Researcher: Which surface of the target, an antibiotic biosynthesis monooxygenase from Herbiconiux, does this antibody Fv cover?

Modeller: Mainly a helical stretch and the loop that follows it. Every structure and outcome here is computed, and none is measured.

Researcher: The target sequence is MIHEHAIIAIAPADVPVFENRISAACSILLRSPGCASAEIRPTLDRPGQYLLTVGWASLSDHLETFAASPAATELHDLIGSLFAETPVVVHVEAAS

The starting design is VH: QVQLQESGPGLVAPSQSLSITCTVSGFSVERSEVNWVRQPPGKGLEWLGMIWGENFRAYNSALKSRLSISKDNSKSQVFLKMNSLHTDDTARYYCARRHRRYLLYWGQGTTLTVSS VL: DIVLTQSPASLSASVGETVTITCRASGNLEGSLAWYQQKQGKSPQLLVYSAEYLEDGVPSRFSGSGSGTQYSLKINSLQPEDFGSYYCQHYGSTPKTFGGGTKLEIK

Co-folded model of the target and the binder:
């Protein structure tokens, strides 16, 4: 089990529409093979920034299977198109 | 400062393949969406496709079977490849970087002529 | 795919006149529309984003409006430097598409 983490930055004008789409974005991820969890939470100290955390069974479930699926396009159209810049994405092992 | 510059072969025969390079500075290719747009002589702009982050790519629906976009983060380069060229592919080819949701930064473009 | 129909395809106007260019979409864009200006021999430059907001440095004589499937770009008090081509583009979904363009010529 691994975790994907990213900081998402959203311009102020786009925040309301982005926040209305969080639930649907997490649903797309949760339906994807190998996805065990998905959440997007606002940061307390950086207005307009959000922490994405996604649990994947393996790195390839995210970087290969999900990335090549129609769900990746659906997620991009839903929320990725609102990102102020492409976030740095990191993957870490789940805590033991 | 953000800069993009396209370079390509200039002249190519029909049925051959095209490779155009977008060389960038002032931003990270790894963290950016780069789009390709072309413009035939005297005609309008046509979106060709984009590359976003490491693994996401999208293409113009009519051209998808002939297009491929890739990148080399260490060289700060994005590549457009197009197979099975026609004379109708004669155009000026631009790369452009997304800022927020729209294409703010454009290269000067490079002209491709497809002719026997 | 969303098709953008731009009109007119070309127009001529005198310095000081007011012109309006329209862009009709085949589907609801929810304001995800930009306008670009392209002078001959140059790359496109952004004028308007999100249907109505001017990019920094764009003169206030430009204004964008519209919602749903109908959008407009208005140029008040046309100046000599405003001639060229104008394109709408949507970015609400993939693939992104451009309108066919409007060539603005100064009389």
């Amino acid at each position: 089990m691994i975790h994907e983490h990213a900081i998402i930055a959203i311009a102020p004008a786009d925040v309301p529409v982005f926040e209305n789409r969080i639930s649907a974005a997490c649903s797309i991820l949760l339906r994807s093979p190998g996805c065990a969890s998905a959440e997007i939470r606002p940061t307390l100290d950086r207005p307009g920034q959000y922490l994405l955390t996604v649990g994947w069974a393996s790195l390839s479930d995210h970087l290969e299977t999900f990335a090549a699926s129609p769900a990746a396009t659906e997620l991009h159209d839903l929320i990725g198109s609102l990102f102020a810049e492409t976030p740095v994405v990191v993957h870490v092992e789940a805590a033991s | 400062q953000v800069q993009l510059q396209e370079s390509g072969p200039g002249l190519v025969a029909p049925s051959q393949s095209l490779s155009i390079t977008c060389t960038v500075s002032g931003f990270s290719v790894e963290r950016s969406e780069v789009n390709w747009v072309r413009q035939p002589p005297g005609k309008g702009l046509e979106w060709l496709g984009m590359i976003w982050g490491e693994n996401f790519r999208a293409y113009n629906s009519a051209l998808k079977s002939r297009l491929s976009i890739s990148k080399d983060n260490s060289k700060s380069q994005v590549f457009l490849k197009m197979n099975s060229l026609h004379t109708d592919d004669t155009a000026r080819y631009y790369c452009a970087r997304r800022h927020r949701r729209y294409l703010l930064y454009w290269g000067q473009g490079t002209t491709l002529t497809v002719s026997s | 795919d969303i098709v953008l129909t731009q009109s007119p395809a070309s127009l001529s106007a005198s310095v000081g006149e007011t012109v309006t260019i329209t862009c009709r979409a085949s589907g609801n864009l929810e304001g995800s529309l930009a306008w670009y200006q392209q002078k001959q021999g140059k790359s496109p430059q952004l004028l308007v984003y999100s249907a109505e907001y001017l990019e920094d440095g764009v003169p206030s004589r430009f204004s964008g409006s519209g919602s749903g499937t109908q959008y407009s770009l208005k140029i008040n008090s046309l100046q000599p430097e405003d001639f060229g081509s104008y394109y709408c583009q949507h970015y609400g979904s993939t693939p992104k598409t451009f309108g066919g363009g409007t060539k603005l010529e100064i009389k």

Modeller: Numbering runs sequentially along each chain. H: and L: mark the binder's heavy and light chains, and unprefixed residues are the target's. Each mutant is compared with the reference, the best design so far.

Researcher: What happens with H:Arg100 to Gln plus L:Thr94 to Ile? The arginine rests on Ala11, and the threonine hydrogen-bonds to Asp77 through both backbone and side chain.

Modeller: The mutant ranks far worse and has no reliable pose. Isoleucine lacks a hydroxyl for Asp77, but either mutation could be responsible.

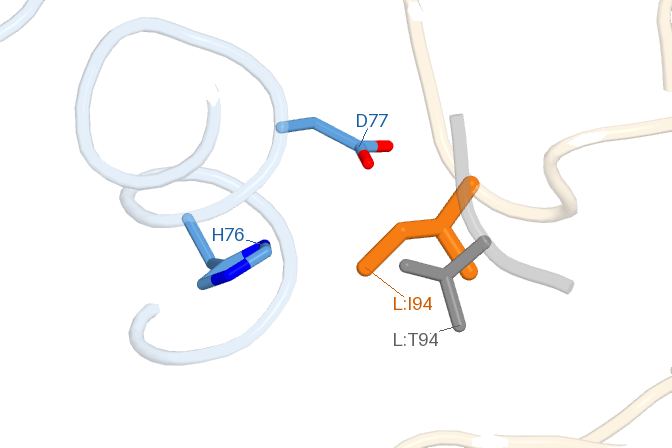
L:Thr94 to Ile beside His76 and Asp77, with the old side chain gray, the new one orange and target residues blue. Dashes in these pictures mark polar contacts in a single prediction; some don't hold up in repeat predictions, and the text doesn't count them.

Researcher: And H:Leu103 to Ile with L:Ser93 to Ile? The leucine has no lasting target contact, and the serine grazes Asp77.

Modeller: This is predicted to bind better and becomes the reference. The isoleucines make no new contacts, and H:Arg31 loses a backbone hydrogen bond to Thr86, so the gain is unexplained.

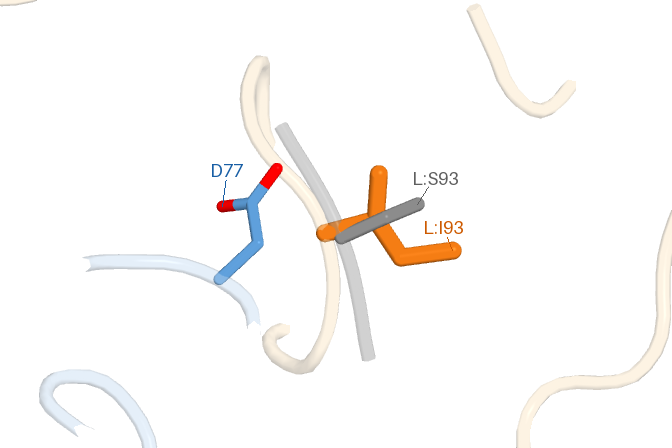
L:Ser93 to Ile near Asp77.

Researcher: H:Arg98, in CDR-H3, hydrogen-bonds to the backbone of Gly80, Ser81 and Phe83. What about H:Arg98 to Leu?

Modeller: The modelled interaction gets much weaker, with no dependable pose. A greasy side chain may fit badly beside exposed backbone carbonyls.

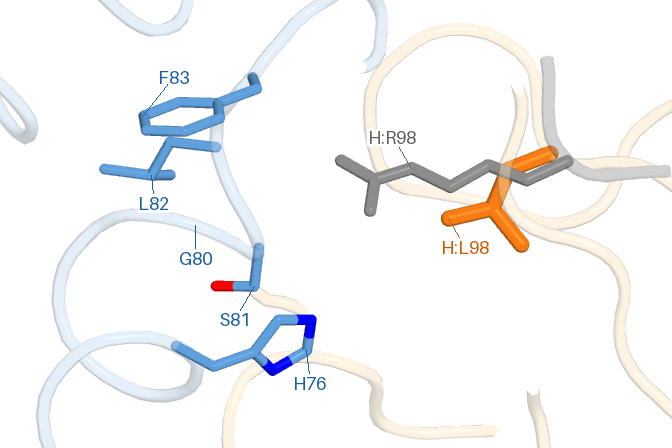
H:Arg98 to Leu, with His76 and Gly80 through Phe83.

Researcher: How about H:Arg31 to Asn with H:Arg100 to Asn? The first forms a salt bridge with Glu85 and leans on Val88; the second brushes Ala11, Phe83 and Ala84.

Modeller: The ranking hardly moves, so the reference stays. H:Asn31 keeps only Val88, while H:Asn100 sits against Ala84 with a backbone hydrogen bond, perhaps offsetting the lost salt bridge.

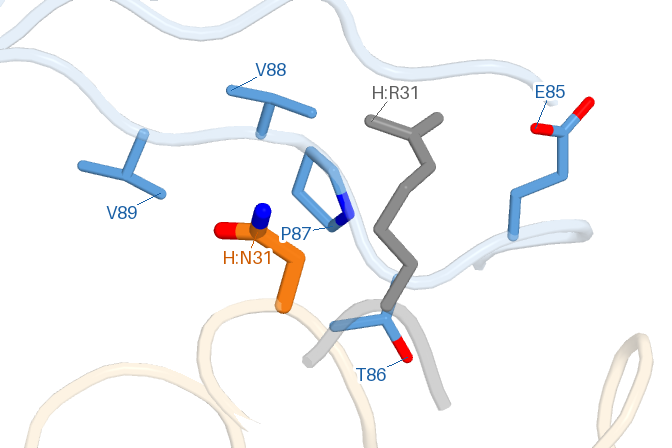
H:Arg31 to Asn, with Glu85 through Val89.

Researcher: What does H:Arg98 to Thr do, given the arginine's bonds to the target backbone?

Modeller: It scores level with the reference and isn't kept. Threonine makes no steady contact, and H:Trp52 loses Gly80, Phe83 and Thr86, but new contacts form, including H:Glu33 with His76. The arginine's bonds therefore seem dispensable, and leucine's trouble may be its greasy bulk.

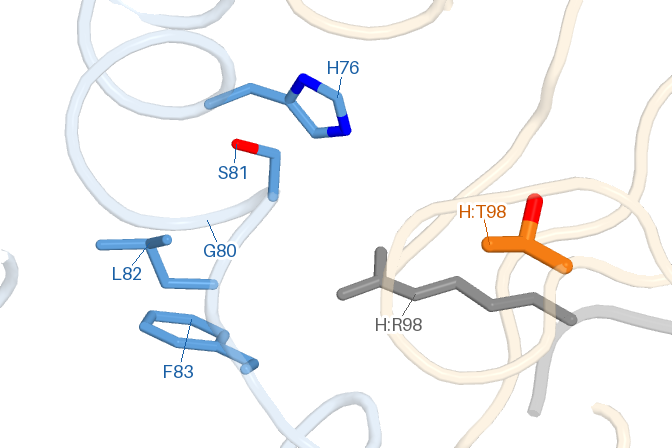
H:Arg98 to Thr, with His76 and Gly80 through Phe83.

Researcher: Take H:Trp52 to Glu with H:Arg100 to Asn. The tryptophan, in CDR-H2, lies against His76, Gly80, Phe83 and Thr86, hydrogen-bonding to the last; the arginine has only light contacts.

Modeller: That pair is predicted to diminish binding. Glutamate hydrogen-bonds to His76 and Thr86 but gives up Gly80 and Phe83, and H:Asn100 only skims the target. Polar bonds may not repay the lost ring.

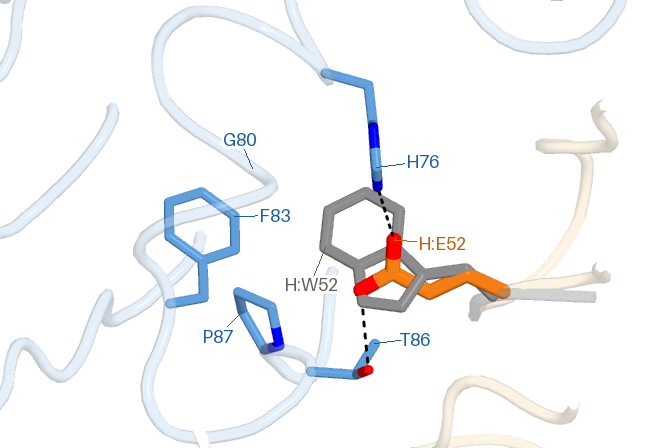
H:Trp52 to Glu, with His76, Gly80, Phe83 and Thr86.

Researcher: What of H:Arg31 to Asn with H:Glu54 to Leu? The arginine contacts Glu85 and Val88, and the glutamate has no regular partner.

Modeller: The modelled interaction gets stronger, making this the reference. H:Asn31 lightly touches Thr86 through Val89, H:Leu54 settles against Leu63 and Val89, and H:Trp52 shifts toward Thr73. Leucine suits that hydrophobic patch, though its effect isn't isolated.

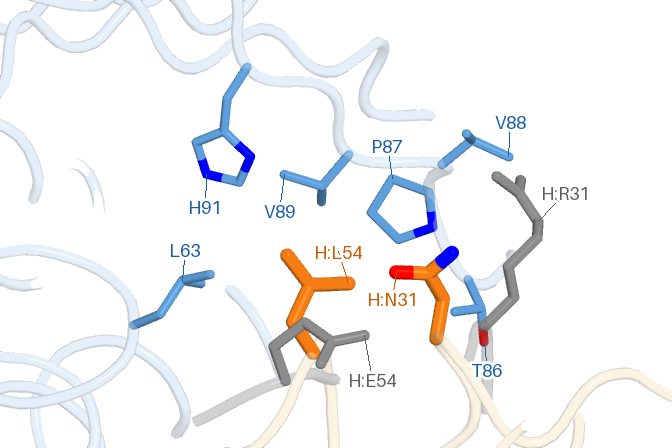
H:Arg31 to Asn and H:Glu54 to Leu near Leu63, Val88 and Val89, with the old binder laid onto the new pose.

Researcher: And H:Trp52 to Asp with H:Tyr102 to Trp? H:Trp52 now covers Ala72, Thr73 and His76, while the tyrosine has no stable target contact.

Modeller: The mutant scores far below the reference. Aspartate hardly reaches His76, H:Trp102 finds no partner, and H:Met50 and H:Leu54 lose His76 and Leu63 respectively. A short acid probably covers the helix poorly.

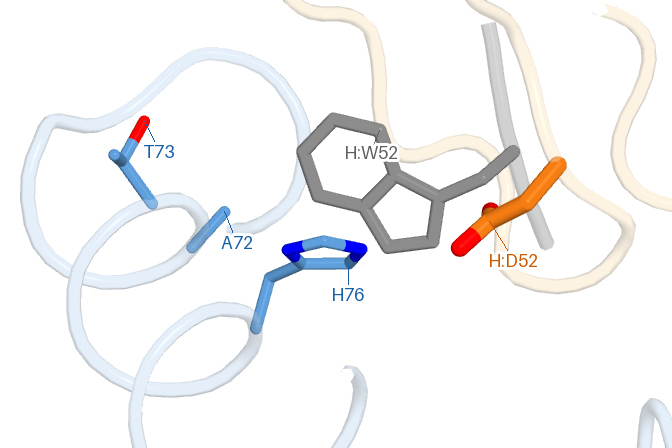
H:Trp52 to Asp, with Ala72, Thr73 and His76.

Researcher: How does H:Phe56 to Leu fare with H:Arg100 to Gln? The ring meets His62, Phe66 and Ala67, and the arginine grazes Phe83 and Ala84.

Modeller: It ranks worse. Leucine retains only Ala67, a loss that may outweigh H:Gln100's new packing and backbone bond with Ala84.

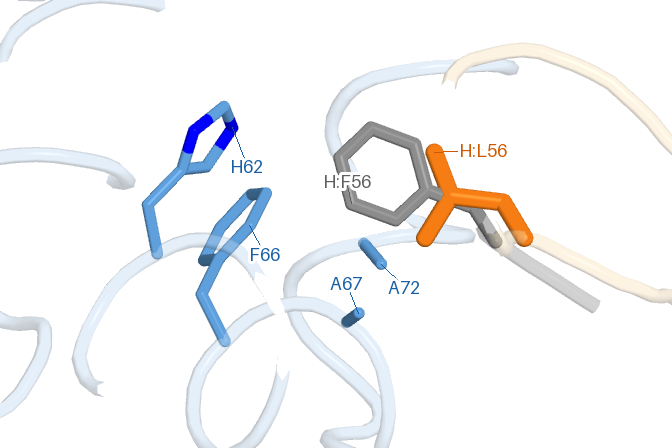
H:Phe56 to Leu, with His62, Phe66 and Ala67.

Researcher: L:Gly92, in CDR-L3, just brushes Asp77 and Ser81. What about L:Gly92 to Arg?

Modeller: It is predicted to boost binding and is carried forward. The arginine lies near Arg21, a like charge, so its own contact doesn't explain the gain. H:Trp52 regains Gly80, Phe83 and Thr86, suggesting an indirect effect.

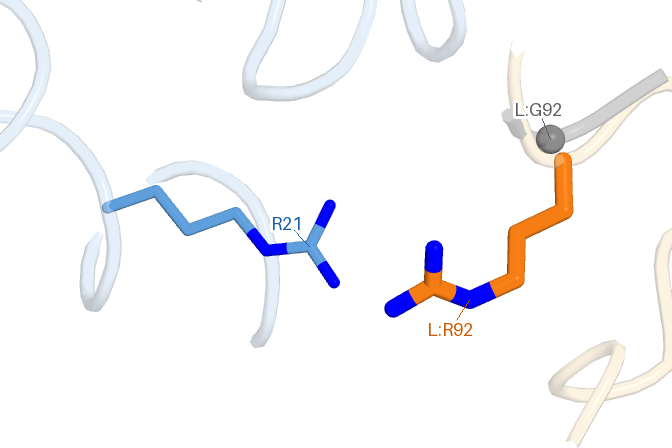
L:Gly92 to Arg near Arg21.

Researcher: Consider H:Glu30 to Asp with H:Arg100 to Asn. The glutamate has no steady contact, and the arginine skims Phe83 and Ala84.

Modeller: This scores above the reference and replaces it. Both positions keep the same contact pattern, leaving no clear reason.

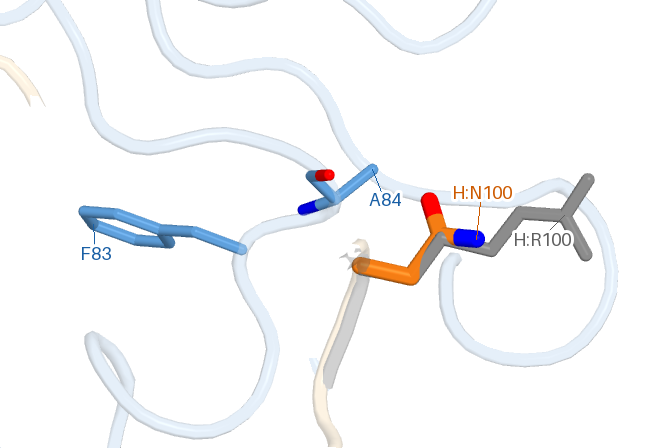
H:Arg100 to Asn, with Phe83 and Ala84.

Researcher: What about H:Ser32 to Asp with H:Arg101 to Lys? The serine grazes Thr86. The arginine forms a salt bridge with Asp14, bonds to Ser81's backbone and rests on Leu82.

Modeller: The mutant is predicted to bind far worse. Lysine keeps the salt bridge and packs against Ser81 and Leu82, but loses the backbone bond. Arginine's branched tip may serve both partners better, though the new acid by Thr86 could also be costly.

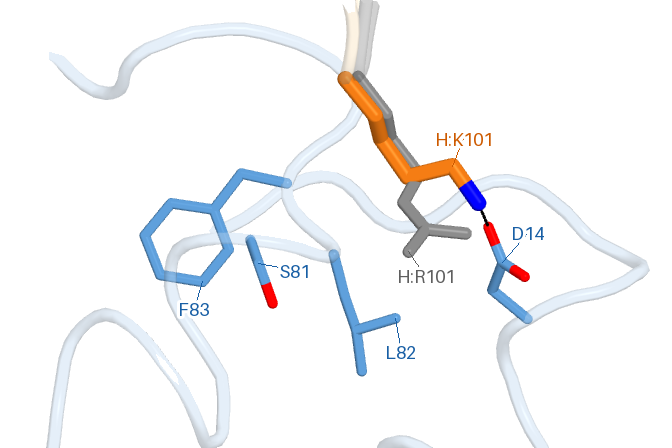
H:Arg101 to Lys, with Asp14, Ser81 and Leu82.

Researcher: And H:Phe56 to Asp? The ring currently lies along Ala72, Thr73 and His76.

Modeller: The modelled interaction gets weaker. Aspartate touches only Ala67, and H:Trp52 again loses Gly80, Phe83 and Thr86. The ring probably covers the helix and helps seat its neighbour.

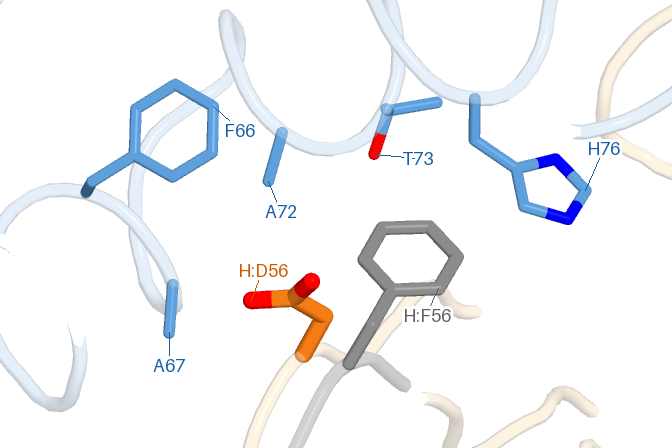
H:Phe56 to Asp, with Ala67, Ala72, Thr73 and His76.

Researcher: Take H:Trp52 to Tyr with L:Arg92 to Trp. The tryptophan spans His76, Gly80, Phe83 and Thr86, and the arginine sits near Arg21.

Modeller: That ranks far worse. Tyrosine holds only His76, and L:Trp92 leans on Arg21, whose salt bridge with L:Glu30 disappears. Either loss could matter.

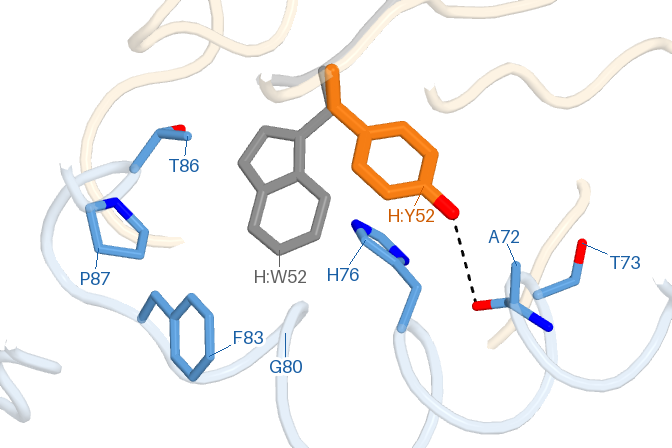
H:Trp52 to Tyr, with His76, Gly80, Phe83 and Thr86.

Researcher: What about H:Trp52 to Gln, at that same patch, with H:Asn55 to Ser? The asparagine hydrogen-bonds to Leu63's backbone.

Modeller: Predicted binding is essentially unchanged, and the reference stands. Serine keeps the bond, glutamine only brushes His76, Gly80 and Thr86, and H:Leu54 loses Val89. Lost ring contacts alone therefore can't explain the other position 52 results; acidic charge or the accompanying mutations may contribute.

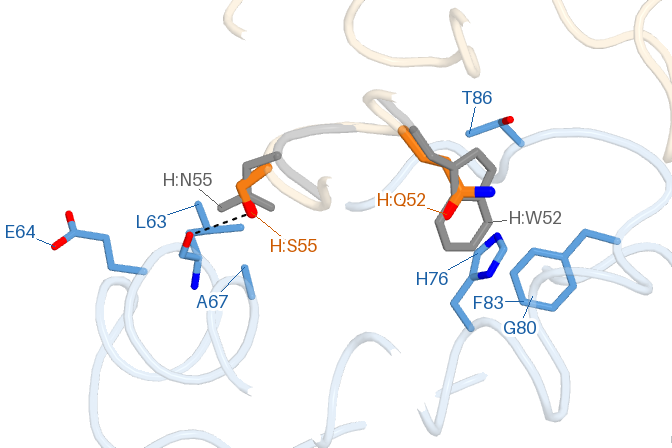
H:Trp52 to Gln and H:Asn55 to Ser, with Leu63, His76, Gly80 and Thr86.

Researcher: And H:Arg101 to Gln with L:Ile93 to Glu? The arginine engages Asp14, Ser81 and Leu82, and the isoleucine rests on Asp77.

Modeller: It scores below the reference. Glutamine hydrogen-bonds to Asp14 and Leu82's backbone but cannot form a salt bridge, while glutamate puts an acid against Asp77. Both plausibly worsen the charge match.

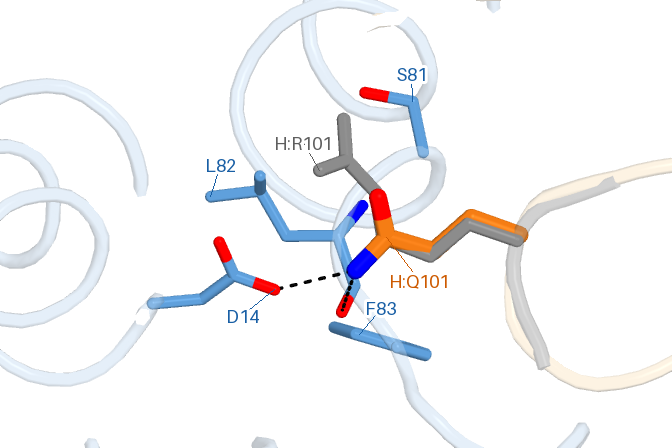
H:Arg101 to Gln, with Asp14, Ser81 and Leu82.

Researcher: L:Thr94 holds Asp77 through backbone and side chain. What does L:Thr94 to Ser do?

Modeller: It is predicted to bind worse. Only the backbone bond survives, although serine also has a hydroxyl. Threonine's methyl probably helps orient that group.

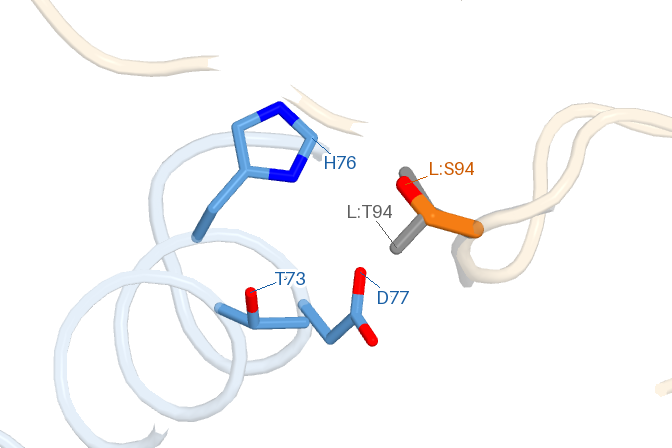
L:Thr94 to Ser, with Thr73, His76 and Asp77.

Researcher: How about H:Gly53 to Ser with H:Phe56 to Trp? The glycine grazes Thr86, and the phenylalanine covers Ala72, Thr73 and His76.

Modeller: The two designs rank alike, so the reference remains. Tryptophan adds Ala67 and serine brushes Pro87 and Val89, but the hydrogen bonds from H:Trp52 to Thr86 and H:Asn55 to Leu63 vanish, perhaps cancelling any gain.

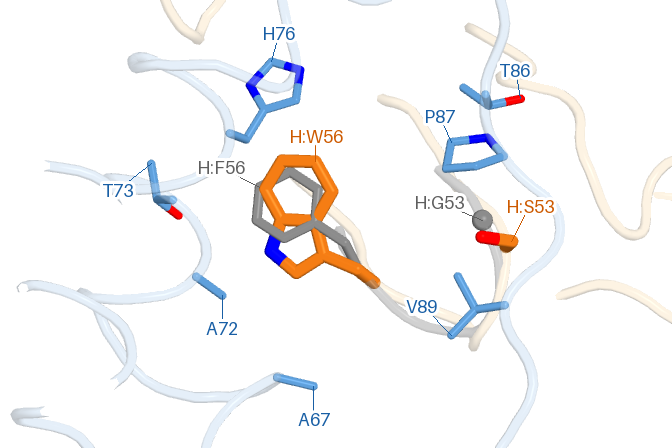
H:Phe56 to Trp and H:Gly53 to Ser, with Ala67, His76, Pro87 and Val89.

Researcher: Which design is best overall?

Modeller: The one carrying H:Glu30 to Asp, H:Arg31 to Asn, H:Glu54 to Leu, H:Arg100 to Asn, H:Leu103 to Ile, L:Gly92 to Arg and L:Ser93 to Ile. It ranks far better than the start, with a confidently predicted interface.

Its sequence is VH: QVQLQESGPGLVAPSQSLSITCTVSGFSVDNSEVNWVRQPPGKGLEWLGMIWGLNFRAYNSALKSRLSISKDNSKSQVFLKMNSLHTDDTARYYCARRHNRYILYWGQGTTLTVSS VL: DIVLTQSPASLSASVGETVTITCRASGNLEGSLAWYQQKQGKSPQLLVYSAEYLEDGVPSRFSGSGSGTQYSLKINSLQPEDFGSYYCQHYRITPKTFGGGTKLEIK

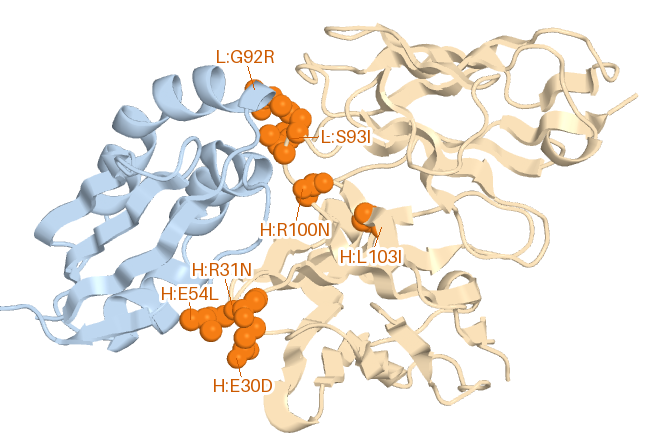
The whole final complex, with the target pale blue, the binder pale orange and side chains that differ from the start as orange spheres.

Researcher: So what does this target want from a binder?

Modeller: The predictions favor an aromatic ring at H:Phe56 over Ala72, Thr73 and His76, threonine at L:Thr94 for Asp77, and arginine at L:Arg92. Paired mutations lend less certain support to H:Arg101 linking Asp14 with Ser81's backbone, hydrophobic H:Leu54 by Val89, and L:Glu30 pairing with Arg21. H:Trp52 gives broad coverage from His76 to Thr86, though glutamine is tolerated alongside H:Ser55. H:Arg98 bonds to the target backbone but can give way to threonine.

They argue against leucine at H:Arg98, aspartate at H:Phe56 and serine at L:Thr94 and, more tentatively, against acids at H:Trp52 or facing Asp77 from L:Ile93.